# An antibody Fv against Mycoplasmopsis felifaucium thioredoxin

Target thioredoxin: MKLLPWKDVERFIKHSENNKDVFFVFFTVENNQICKIMKRIMYSVENKYKDRQDILFYEVNAIESGLYMQPGTEYQLLEVPTFCVIQNKKIKYLGHNFYPEEILVDWIDEVCE

Starting Fv: VH: EVQLVESGGGLIQPGGSLRLSCAASGLTLSSDGMSWVRQAPGKGLEWVSVIFTGGETYYADSVKGRFTISRDNSKNTLYLQMNSLRAEDTAVYYCARILLPFESWGQGTLVTVSS VL: DIQMTQSPSSLSASVGDRVTITCQASQDILNLLNWYQQKPGKAPKLLIYDLSTLQTGVPSRFSGSGSGTDFTFTISSLQPEDIATYYCQQLRSLPLTFGQGTRLEIK

Backbone model:
């Protein structure tokens, strides 16, 4: 999973020509225990979709993004990690803290045809 | 200080319905995944259901279709609606925050299903 | 479903003994394993999460190890207050299955 600046990930989402493309964004901070644990799950999730070019995974530093602890933003990054599934420039699923692998896979599968 | 307090247990006949409540203080229930875990007398722990921060719900196969987990964020209360109760549902029911790394359990409430 | 098999189902040991409890998962769980202690009449208490990390306030005599599908819980020097039933739990996928438990008694 690539760690990229938020402005780059946001640009990729906005410039997507295919409205079926799925963006899974994983917002983290450094030295956070749950982020470290969830990164292992996220590598497993990403690997399940390694043959899919229409499902894209990005890690974003929540502090660098400028969204962290900013109430009223659509990403609601008051907690980390935050998981966000975006399709057609809209947030389809949003969650925080710990999620089992099956749930994250279900989110992706639900938005895929 | 985190407290989870279950209520609503009791004796019910097979086929009956019961609603368990879990009042939370010291934590916001919508901030983390919340579970029901049960333990039949003299037996081990069995995970029953979970509701996640996004509102998604999941159930053990043994209760799927009969039990419904929900929460009321304005009351900071978790619920378990139990329908079509069976003798094998007899257990102490715990409200629990068991998704890493934070951990909290209520004291449990006993449900006895007996004719 | 991921099955969690604990061994032994019960054991007796003397104060000061090294106690070992094993847990085997039916498939890889990415080391997402918790260990719980439950004393009679009480709710379970988390001792160890994420395989080997001690929960705050848990004595250092408790430890967890293993990988893949084979995991071990150890009490290095058994104390009288350790009488309890111990459970492992996997957190990789739903259902979030527990082992069947190991009842520990002090002789």
């Amino acid at each position: 999973m690539k760690l990229l600046p938020w402005k780059d990930v946001e640009r990729f989402i906005k410039h997507s020509e295919n409205n079926k493309d799925v963006f899974f964004v994983f917002f983290t901070v450094e030295n956070n225990q749950i982020c470290k644990i969830m990164k292992r799950i996220m590598y497993s999730v990403e690997n399940k979709y390694k043959d899919r070019q229409d499902i894209l995974f990005y890690e974003v530093n929540a502090i660098e993004s400028g969204l962290y602890m900013q109430p009223g933003t659509e990403y609601q990054l008051l907690e980390v990690p935050t998981f966000c599934v975006i399709q057609n420039k809209k947030i389809k699923y949003l969650g925080h803290n710990f999620y089992p692998e099956e749930i994250l896979v279900d989110w992706i599968d639900e938005v895929c045809e | 200080e985190v407290q989870l307090v279950e209520s609503g247990g009791g004796l019910i006949q097979p086929g009956g319905s019961l609603r368990l409540s879990c009042a939370a203080s010291g934590l916001t229930l919508s901030s983390d995944g919340m579970s029901w875990v049960r333990q039949a007398p003299g037996k081990g722990l069995e995970w029953v259901s979970v509701i996640f921060t996004g509102g998604e719900t999941y159930y053990a196969d043994s209760v799927k279709g009969r039990f419904t987990i929900s929460r009321d964020n304005s009351k900071n209360t978790l619920y378990l609606q139990m329908n079509s109760l069976r003798a094998e549902d007899t257990a102490v029911y715990y409200c629990a925050r068991i998704l890493l790394p934070f951990e909290s359990w209520g004291q449990g409430t006993l449900v006895t299903v007996s004719s | 479903d991921i099955q969690m098999t604990q061994s032994p189902s019960s054991l007796s040991a003397s104060v000061g003994d090294r106690v070992t409890i094993t847990c085997q998962a039916s498939q890889d769980i990415l080391n997402l394993l918790n260990w719980y202690q439950q004393k009679p009449g009480k709710a379970p208490k988390l001792l160890i999460y994420d395989l080997s990390t001690l929960q705050t306030g848990v004595p250092s005599r408790f430890s967890g190890s293993g990988s893949g599908t084979d995991f071990t819980f150890t009490i290095s020097s058994l104390q009288p207050e350790d009488i309890a039933t111990y459970y492992c739990q996997q957190l990789r996928s739903l259902p979030l299955t527990f082992g069947q438990g190991t009842r520990l008694e002090i002789k």

The site centers on a target loop containing Asn97, Phe98, Tyr99 and Pro100. On one side, a helix presents Ile34, Ile37, Arg40 and Ile41. On another, a second helix presents Glu101, Glu102, Ile103, Asp106 and Trp107. A strand carrying His96 and a loop carrying Glu79 complete the surface.

Antibody residues are marked HC (heavy chain) or LC (light chain), and unmarked residue numbers belong to the target. Numbering is sequential along each chain and follows no antibody scheme. All structures here are models, and their binding effects are predicted, not measured. Each candidate is made from, and compared with, the working design, meaning the best so far.

## Around Ile37 and Phe98

The first candidate combines HC Ser31 to Asn, LC Asp50 to Gln and LC Leu91 to Phe, and the modelled interaction gets weaker. HC Asn31 keeps the hydrogen bonds to Glu79 and Asn97, while LC Phe91 reaches Ile37 as well as Phe98. LC Gln50 still rests against Ile37, but a neutral amide cannot reproduce the aspartate's salt bridge with Arg40. That loss is a plausible cause, although the three mutations are not separated.

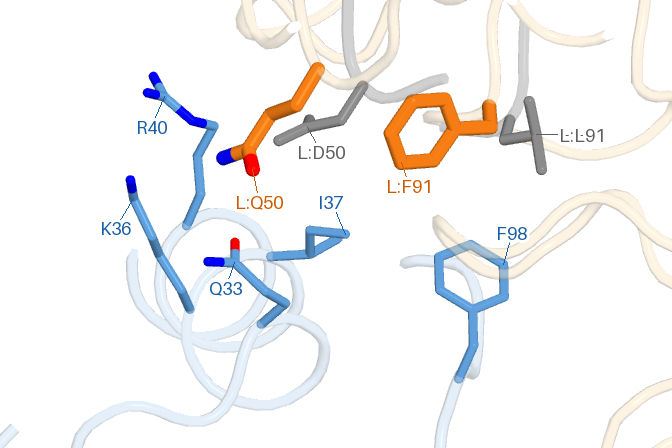
LC Asp50 to Gln and LC Leu91 to Phe near Ile37, Arg40 and Phe98, with old side chains gray, new ones orange and target residues blue. The close-ups each come from a single predicted structure, whose polar contacts are dashed; the text follows the consensus of the predictions, so the two can differ.

Changing HC Asp32 to Leu and LC Tyr49 to Lys leaves the modelled interaction about the same. Both original residues only graze the target, the aspartate at Asn97 and the tyrosine at Gln33 and Ile37. The leucine finds no lasting partner, and the lysine just reaches Gln33. HC Glu56 also loses its contacts with Trp107, without evident net cost. Neither mutation is kept.

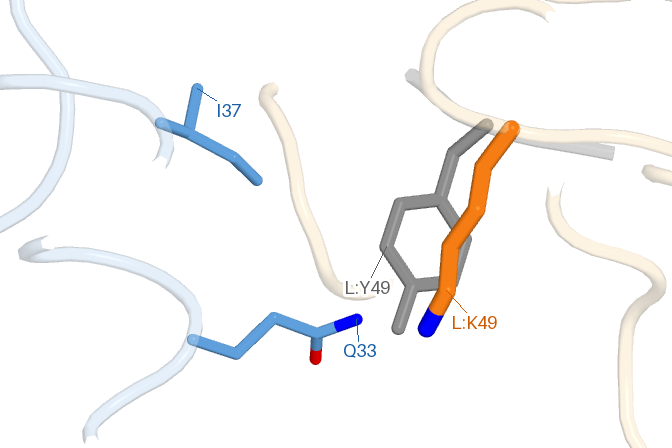
LC Tyr49 to Lys beside Gln33 and Ile37.

The pairing of LC Leu30 to Tyr with LC Leu91 to Tyr is computed to be unfavorable. LC Leu30 lies against Ile41 and hydrogen-bonds to Arg40 through its backbone. Its replacement loses both contacts and merely brushes Ser44 and Glu101. Since LC Tyr91 still meets Phe98, a poor fit of the larger ring at LC position 30 seems the likelier problem.

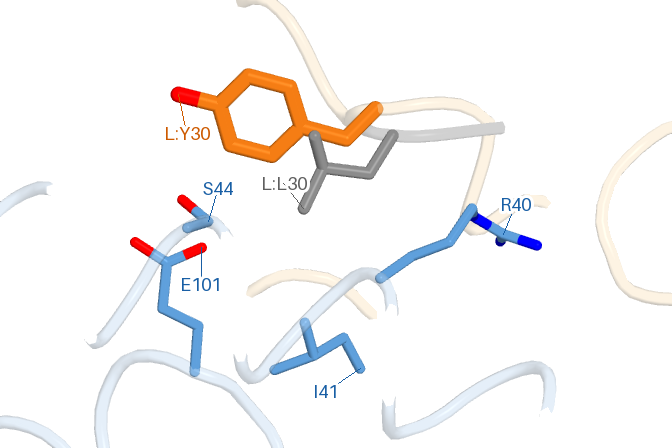
LC Leu30 to Tyr among Arg40, Ile41, Ser44 and Glu101.

HC Pro101 to Ala is computed to be neutral. The alanine gives up the proline's contact with Ile34, but HC Leu99 shifts from Phe98 to Ile34 and Asn97, which may compensate. The proline stays.

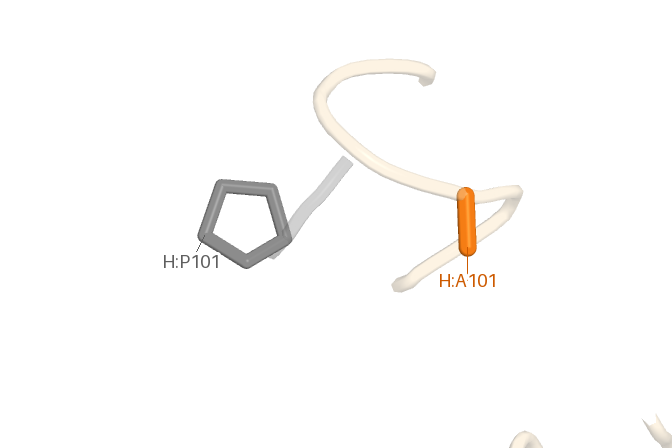
HC Pro101 to Ala, with the old binder laid onto the new pose and no target residue close enough to draw.

With LC Tyr49 to Trp and LC Leu91 to Ile, the modelled interaction is essentially unchanged. The isoleucine preserves the contact with Phe98, and the broad tryptophan ring covers Gln33, Ile34 and Ile37, where tyrosine made only glancing contact. The added packing brings no evident benefit, and the starting Fv remains the working design.

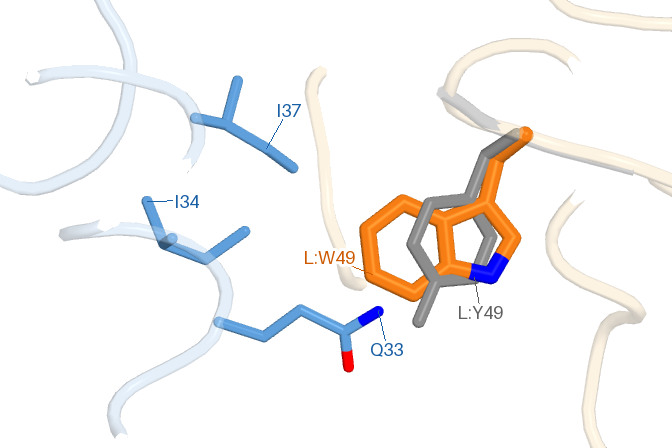
LC Tyr49 to Trp beside Gln33, Ile34 and Ile37.

## Glu79 and Asp106

HC Ser31 to Arg, together with LC Ser93 to Ala, is computed to be favorable. Where serine offers Glu79 a hydrogen bond, arginine lies along it and forms a salt bridge, while retaining the backbone hydrogen bond to Asn97. LC position 93 stays at the fringe of Pro100 and Glu102, so the new charge pair probably explains the gain, which comes despite a lost hydrogen bond from HC Thr53 to Tyr99. Both mutations enter the working design.

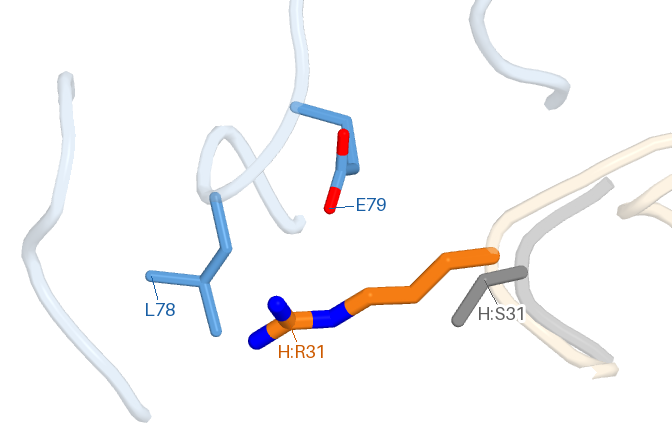
HC Ser31 to Arg beside Leu78 and Glu79.

The next candidate carries HC Asp32 to Asn, HC Tyr58 to Arg and HC Leu99 to Tyr, and the modelled interaction gets stronger. HC Arg58 keeps the contact with Ile103 and adds a salt bridge to Asp106. Its long aliphatic stem and charged tip suit a hydrophobic residue next to an acid. HC Tyr99 retains the leucine's contacts with Asn97 and Phe98 but here lacks the one with Ile34, and HC Asn32 remains marginal at Asn97. The salt bridge is an attractive explanation, but credit belongs to the set, and all three are carried forward.

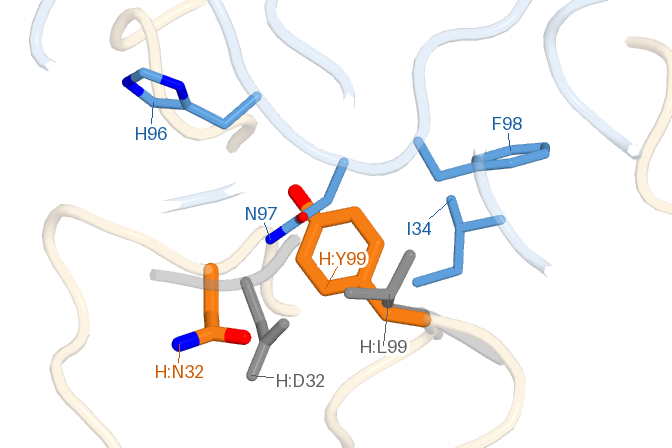
HC Leu99 to Tyr and HC Asp32 to Asn near Ile34, His96, Asn97 and Phe98.

Together, HC Arg31 to His, HC Phe52 to Tyr and HC Arg58 to Asn make the modelled interaction much weaker. The histidine touches Glu79 without a salt bridge and no longer reaches Leu78. The short asparagine loses both Ile103 and Asp106. HC Tyr52 keeps the phenylalanine's packing on Tyr99, Pro100 and Ile103, so suspicion falls mainly on the two missing charge pairs.

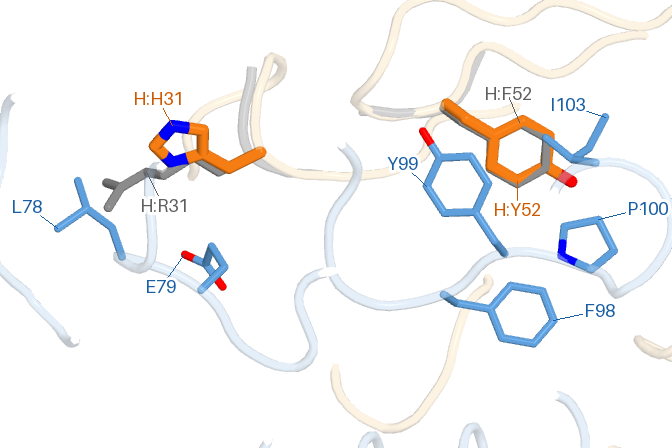
HC Phe52 to Tyr and HC Arg31 to His with Leu78, Glu79, Tyr99, Pro100 and Ile103.

A candidate with HC Arg58 to Tyr, LC Leu32 to Ala and LC Leu91 to Met is computed to be strongly unfavorable. The restored tyrosine holds neither Asp106 nor Ile103, and the small alanine falls short of Ile41. LC Met91 sits closer against Phe98 than the leucine does, but this apparently cannot offset losses on both helices.

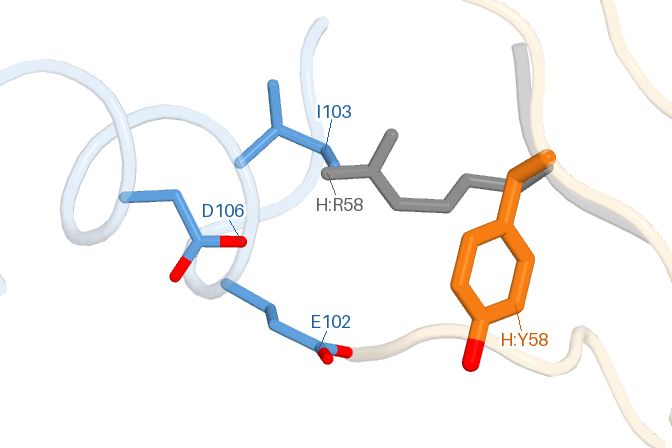
HC Arg58 to Tyr near Glu102, Ile103 and Asp106.

## The His96 strand and the central loop

Combining HC Gly54 to Tyr, LC Leu91 to Asp and LC Ala93 to Gly weakens the modelled interaction. The tyrosine trades the glycine's backbone hydrogen bond to Tyr99 for contacts with Gln76, Leu94 and His96. Meanwhile HC Thr53 loses its hydrogen bond to His96, and HC Arg31 loses its bond to Asn97 and its packing on Glu79, suggesting that the ring displaces its neighbors. LC Asp91 puts a charge against nonpolar Phe98, which may also cost something. LC Gly93 stays peripheral.

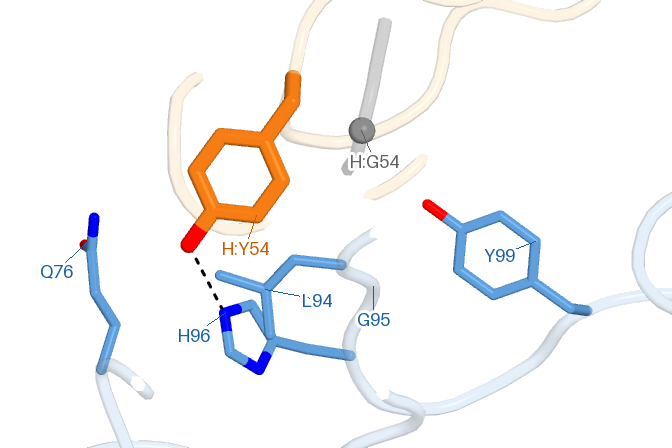
HC Gly54 to Tyr near Gln76, Leu94, His96 and Tyr99.

HC Phe52 to Ile with LC Leu32 to Trp is computed to be highly unfavorable. The original phenylalanine covers Tyr99, Pro100 and Ile103, and the leucine meets Ile41. The mutant cannot be placed reliably on the target, so there are no new contacts from which to explain the result.

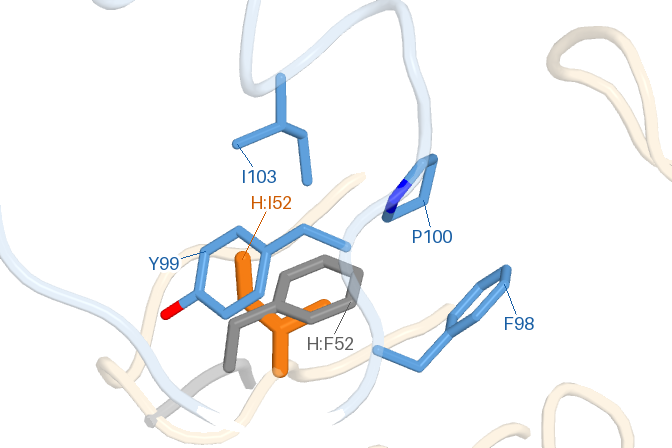
HC Phe52 to Ile with Phe98, Tyr99, Pro100 and Ile103.

When HC Phe52 to Ile comes with HC Arg31 to Tyr and LC Ala93 to Thr, the modelled interaction gets far weaker. The isoleucine keeps Tyr99 and Ile103 but loses Pro100, and nearby HC Glu56 stops packing against Tyr99 and Ile103. HC Tyr31 touches Glu79 and His96 but cannot form a salt bridge, while LC Thr93 hardly engages the target. Both the lost charge pair and the lost fit of an aromatic ring against proline may contribute.

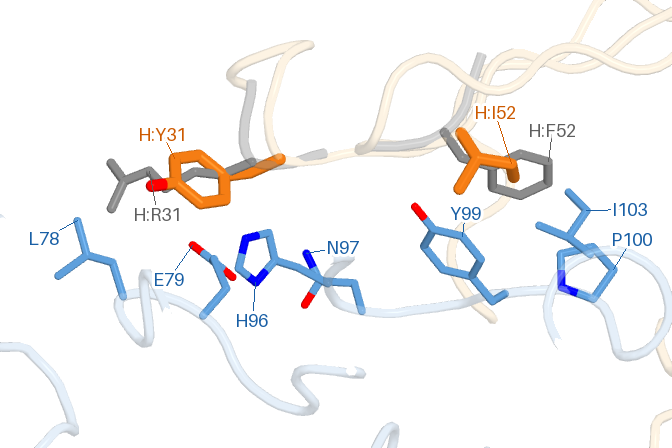
HC Arg31 to Tyr and HC Phe52 to Ile with Glu79, His96, Tyr99, Pro100 and Ile103.

The single mutation LC Leu96 to Tyr strengthens the modelled interaction. The leucine has no consistent target contact, whereas the longer tyrosine just reaches Phe98 and Pro100. It may fill space beside the central loop, but such light contacts do not fully explain the gain. It joins the working design.

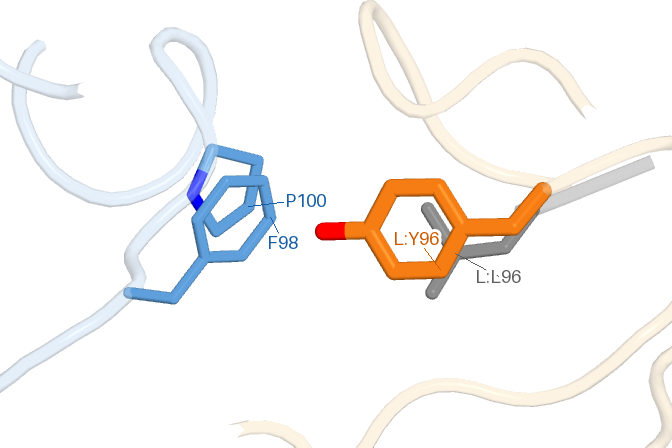
LC Leu96 to Tyr beside Phe98 and Pro100.

HC Thr53 to Tyr, also alone, is computed to be unfavorable. The threonine rests on His96 and hydrogen-bonds to its backbone. Tyrosine gives up that bond, spreads across Leu94, Gly95 and His96, and bonds to Gln76 and Tyr99. As in the candidate with HC Tyr54, HC Arg31 loses its Glu79 packing and Asn97 hydrogen bond. Bulk in this turn appears to gain contacts at the expense of better ones.

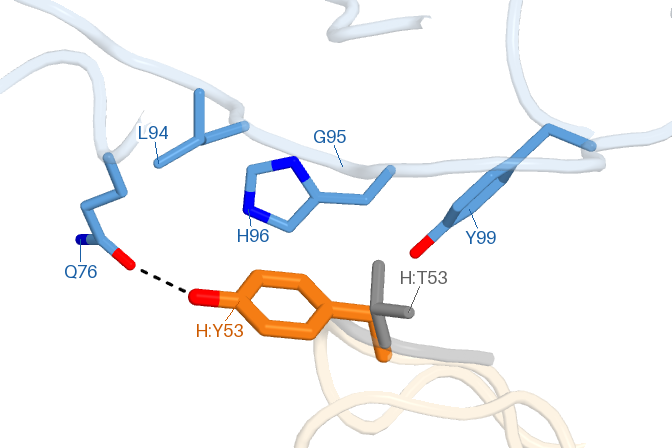
HC Thr53 to Tyr near Gln76, Leu94, Gly95, His96 and Tyr99.

## The helix at Arg40 and Ile41

With LC Leu32 to Met and LC Asp50 to Tyr, the modelled interaction gets weaker. The methionine keeps Ile41 and adds Ile37 and Phe98. The tyrosine stays against Ile37 but offers Arg40 a hydrogen bond in place of a salt bridge. Wider nonpolar contact seems not to repay the missing charge.

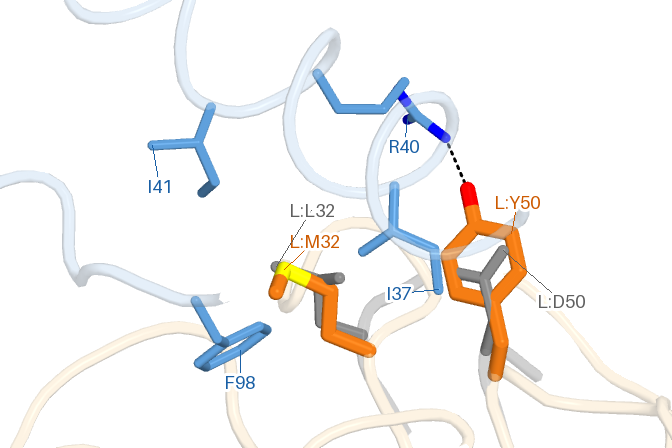
LC Leu32 to Met and LC Asp50 to Tyr with Ile37, Arg40, Ile41 and Phe98.

On its own, LC Asp50 to Gly is computed to be unfavorable. The Arg40 salt bridge and the side chain's contact with Ile37 both disappear, although the backbones of LC Gly50 and LC Asn31 now bond to Arg40 and LC Leu32 reaches Ile37. This candidate isolates the aspartate's contribution and suggests that neutral backbone groups are poorer partners for Arg40 than a carboxylate.

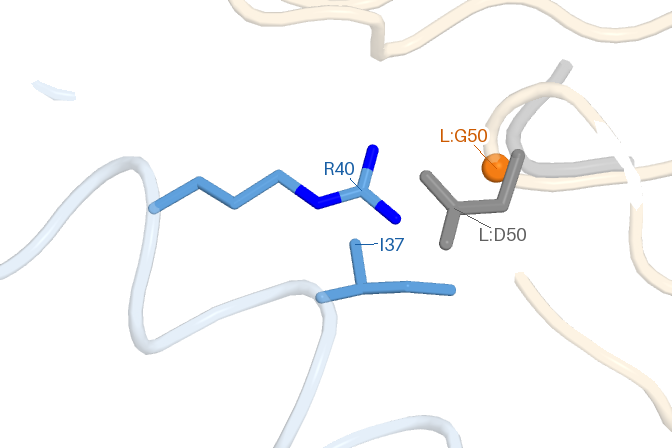
LC Asp50 to Gly beside Ile37 and Arg40.

HC Pro101 to Trp plus LC Asp50 to Met makes the modelled interaction much weaker. Methionine lies against Ile37 and Arg40 but cannot pair with the charge. The proline sits on Phe98 in the working design, whereas tryptophan only skims Ile34. The two losses may add up to the large drop.

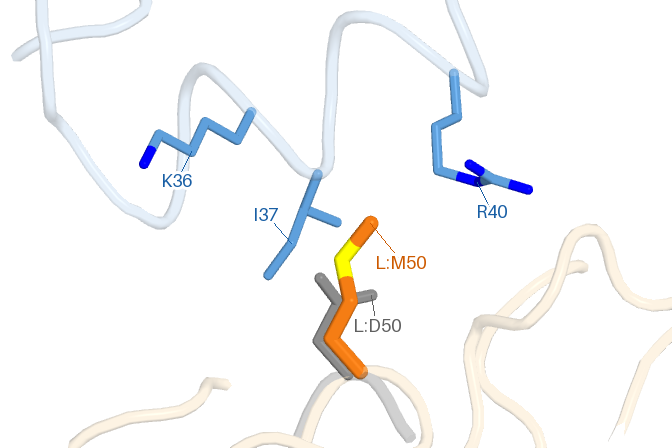
LC Asp50 to Met near Lys36, Ile37 and Arg40.

LC Leu32 to Ile and LC Tyr49 to Ile together leave the modelled interaction about level. LC Ile32 keeps Ile41 and adds Ile37, LC Ile49 meets Gln33 as the tyrosine does, and HC Tyr99 exchanges Asn97 for Ile37. Similar packing probably accounts for the similar outcome, and neither mutation is adopted.

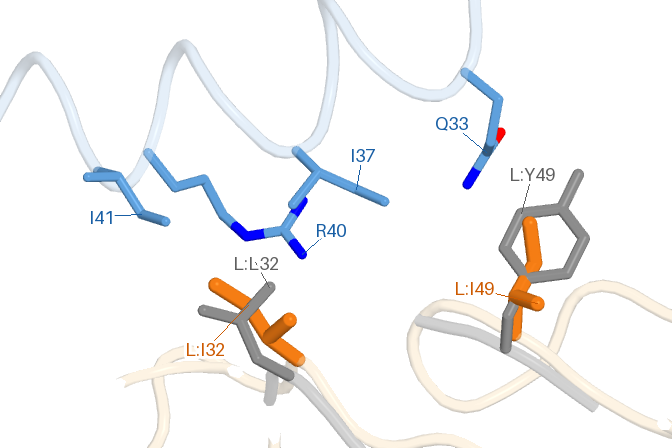
LC Leu32 to Ile and LC Tyr49 to Ile with Gln33, Ile37, Arg40 and Ile41.

## The whole interface

The best design overall: VH: EVQLVESGGGLIQPGGSLRLSCAASGLTLSRNGMSWVRQAPGKGLEWVSVIFTGGETRYADSVKGRFTISRDNSKNTLYLQMNSLRAEDTAVYYCARIYLPFESWGQGTLVTVSS VL: DIQMTQSPSSLSASVGDRVTITCQASQDILNLLNWYQQKPGKAPKLLIYDLSTLQTGVPSRFSGSGSGTDFTFTISSLQPEDIATYYCQQLRALPYTFGQGTRLEIK

It carries HC Ser31 to Arg, HC Asp32 to Asn, HC Tyr58 to Arg, HC Leu99 to Tyr, LC Ser93 to Ala and LC Leu96 to Tyr. Its modelled interaction is much stronger than that of the starting Fv, and its interface is predicted with confidence.

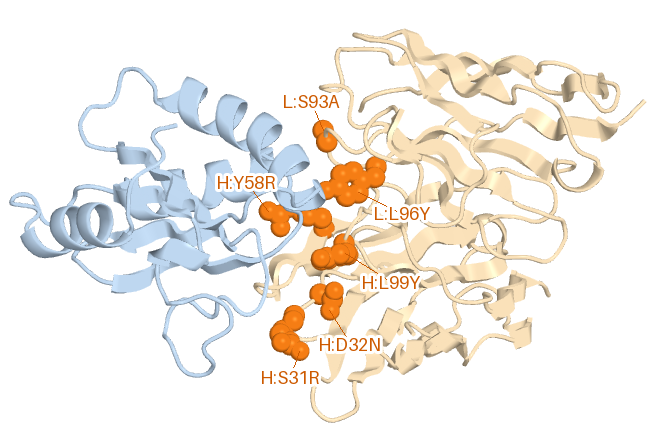
The final complex, with the target pale blue, the binder pale orange and side chains that differ from the start as orange spheres.

The predictions favor a nonpolar center surrounded by matched charges. At the center, HC Phe52 covers Tyr99, Pro100 and Ile103, while HC Pro101 and LC Leu91 meet Phe98, with tyrosine preferred to leucine at nearby LC position 96. HC Tyr99 and HC Leu100 cover Ile34, and a medium aliphatic side chain at LC position 32 suits Ile41.

Among the charges, the best-supported preference is LC Asp50 opposite Arg40, since every candidate that replaces it is computed to be unfavorable. Arginine appears favored at HC position 58, opposite Asp106, and at HC position 31, beside Glu79. Neither is tested alone, however, and the final model shows HC Arg31 packing against Glu79 without the salt bridge. LC Arg92, never varied, pairs with Glu101.

LC position 49 tolerates varied side chains without evident gain. The predictions disfavor removing the paired charges, crowding the small residues at HC positions 53 and 54 with aromatic rings and, on evidence from combined mutations only, replacing HC Phe52. On this surface, extra contacts are not expected to help when they displace a salt bridge or an established backbone hydrogen bond.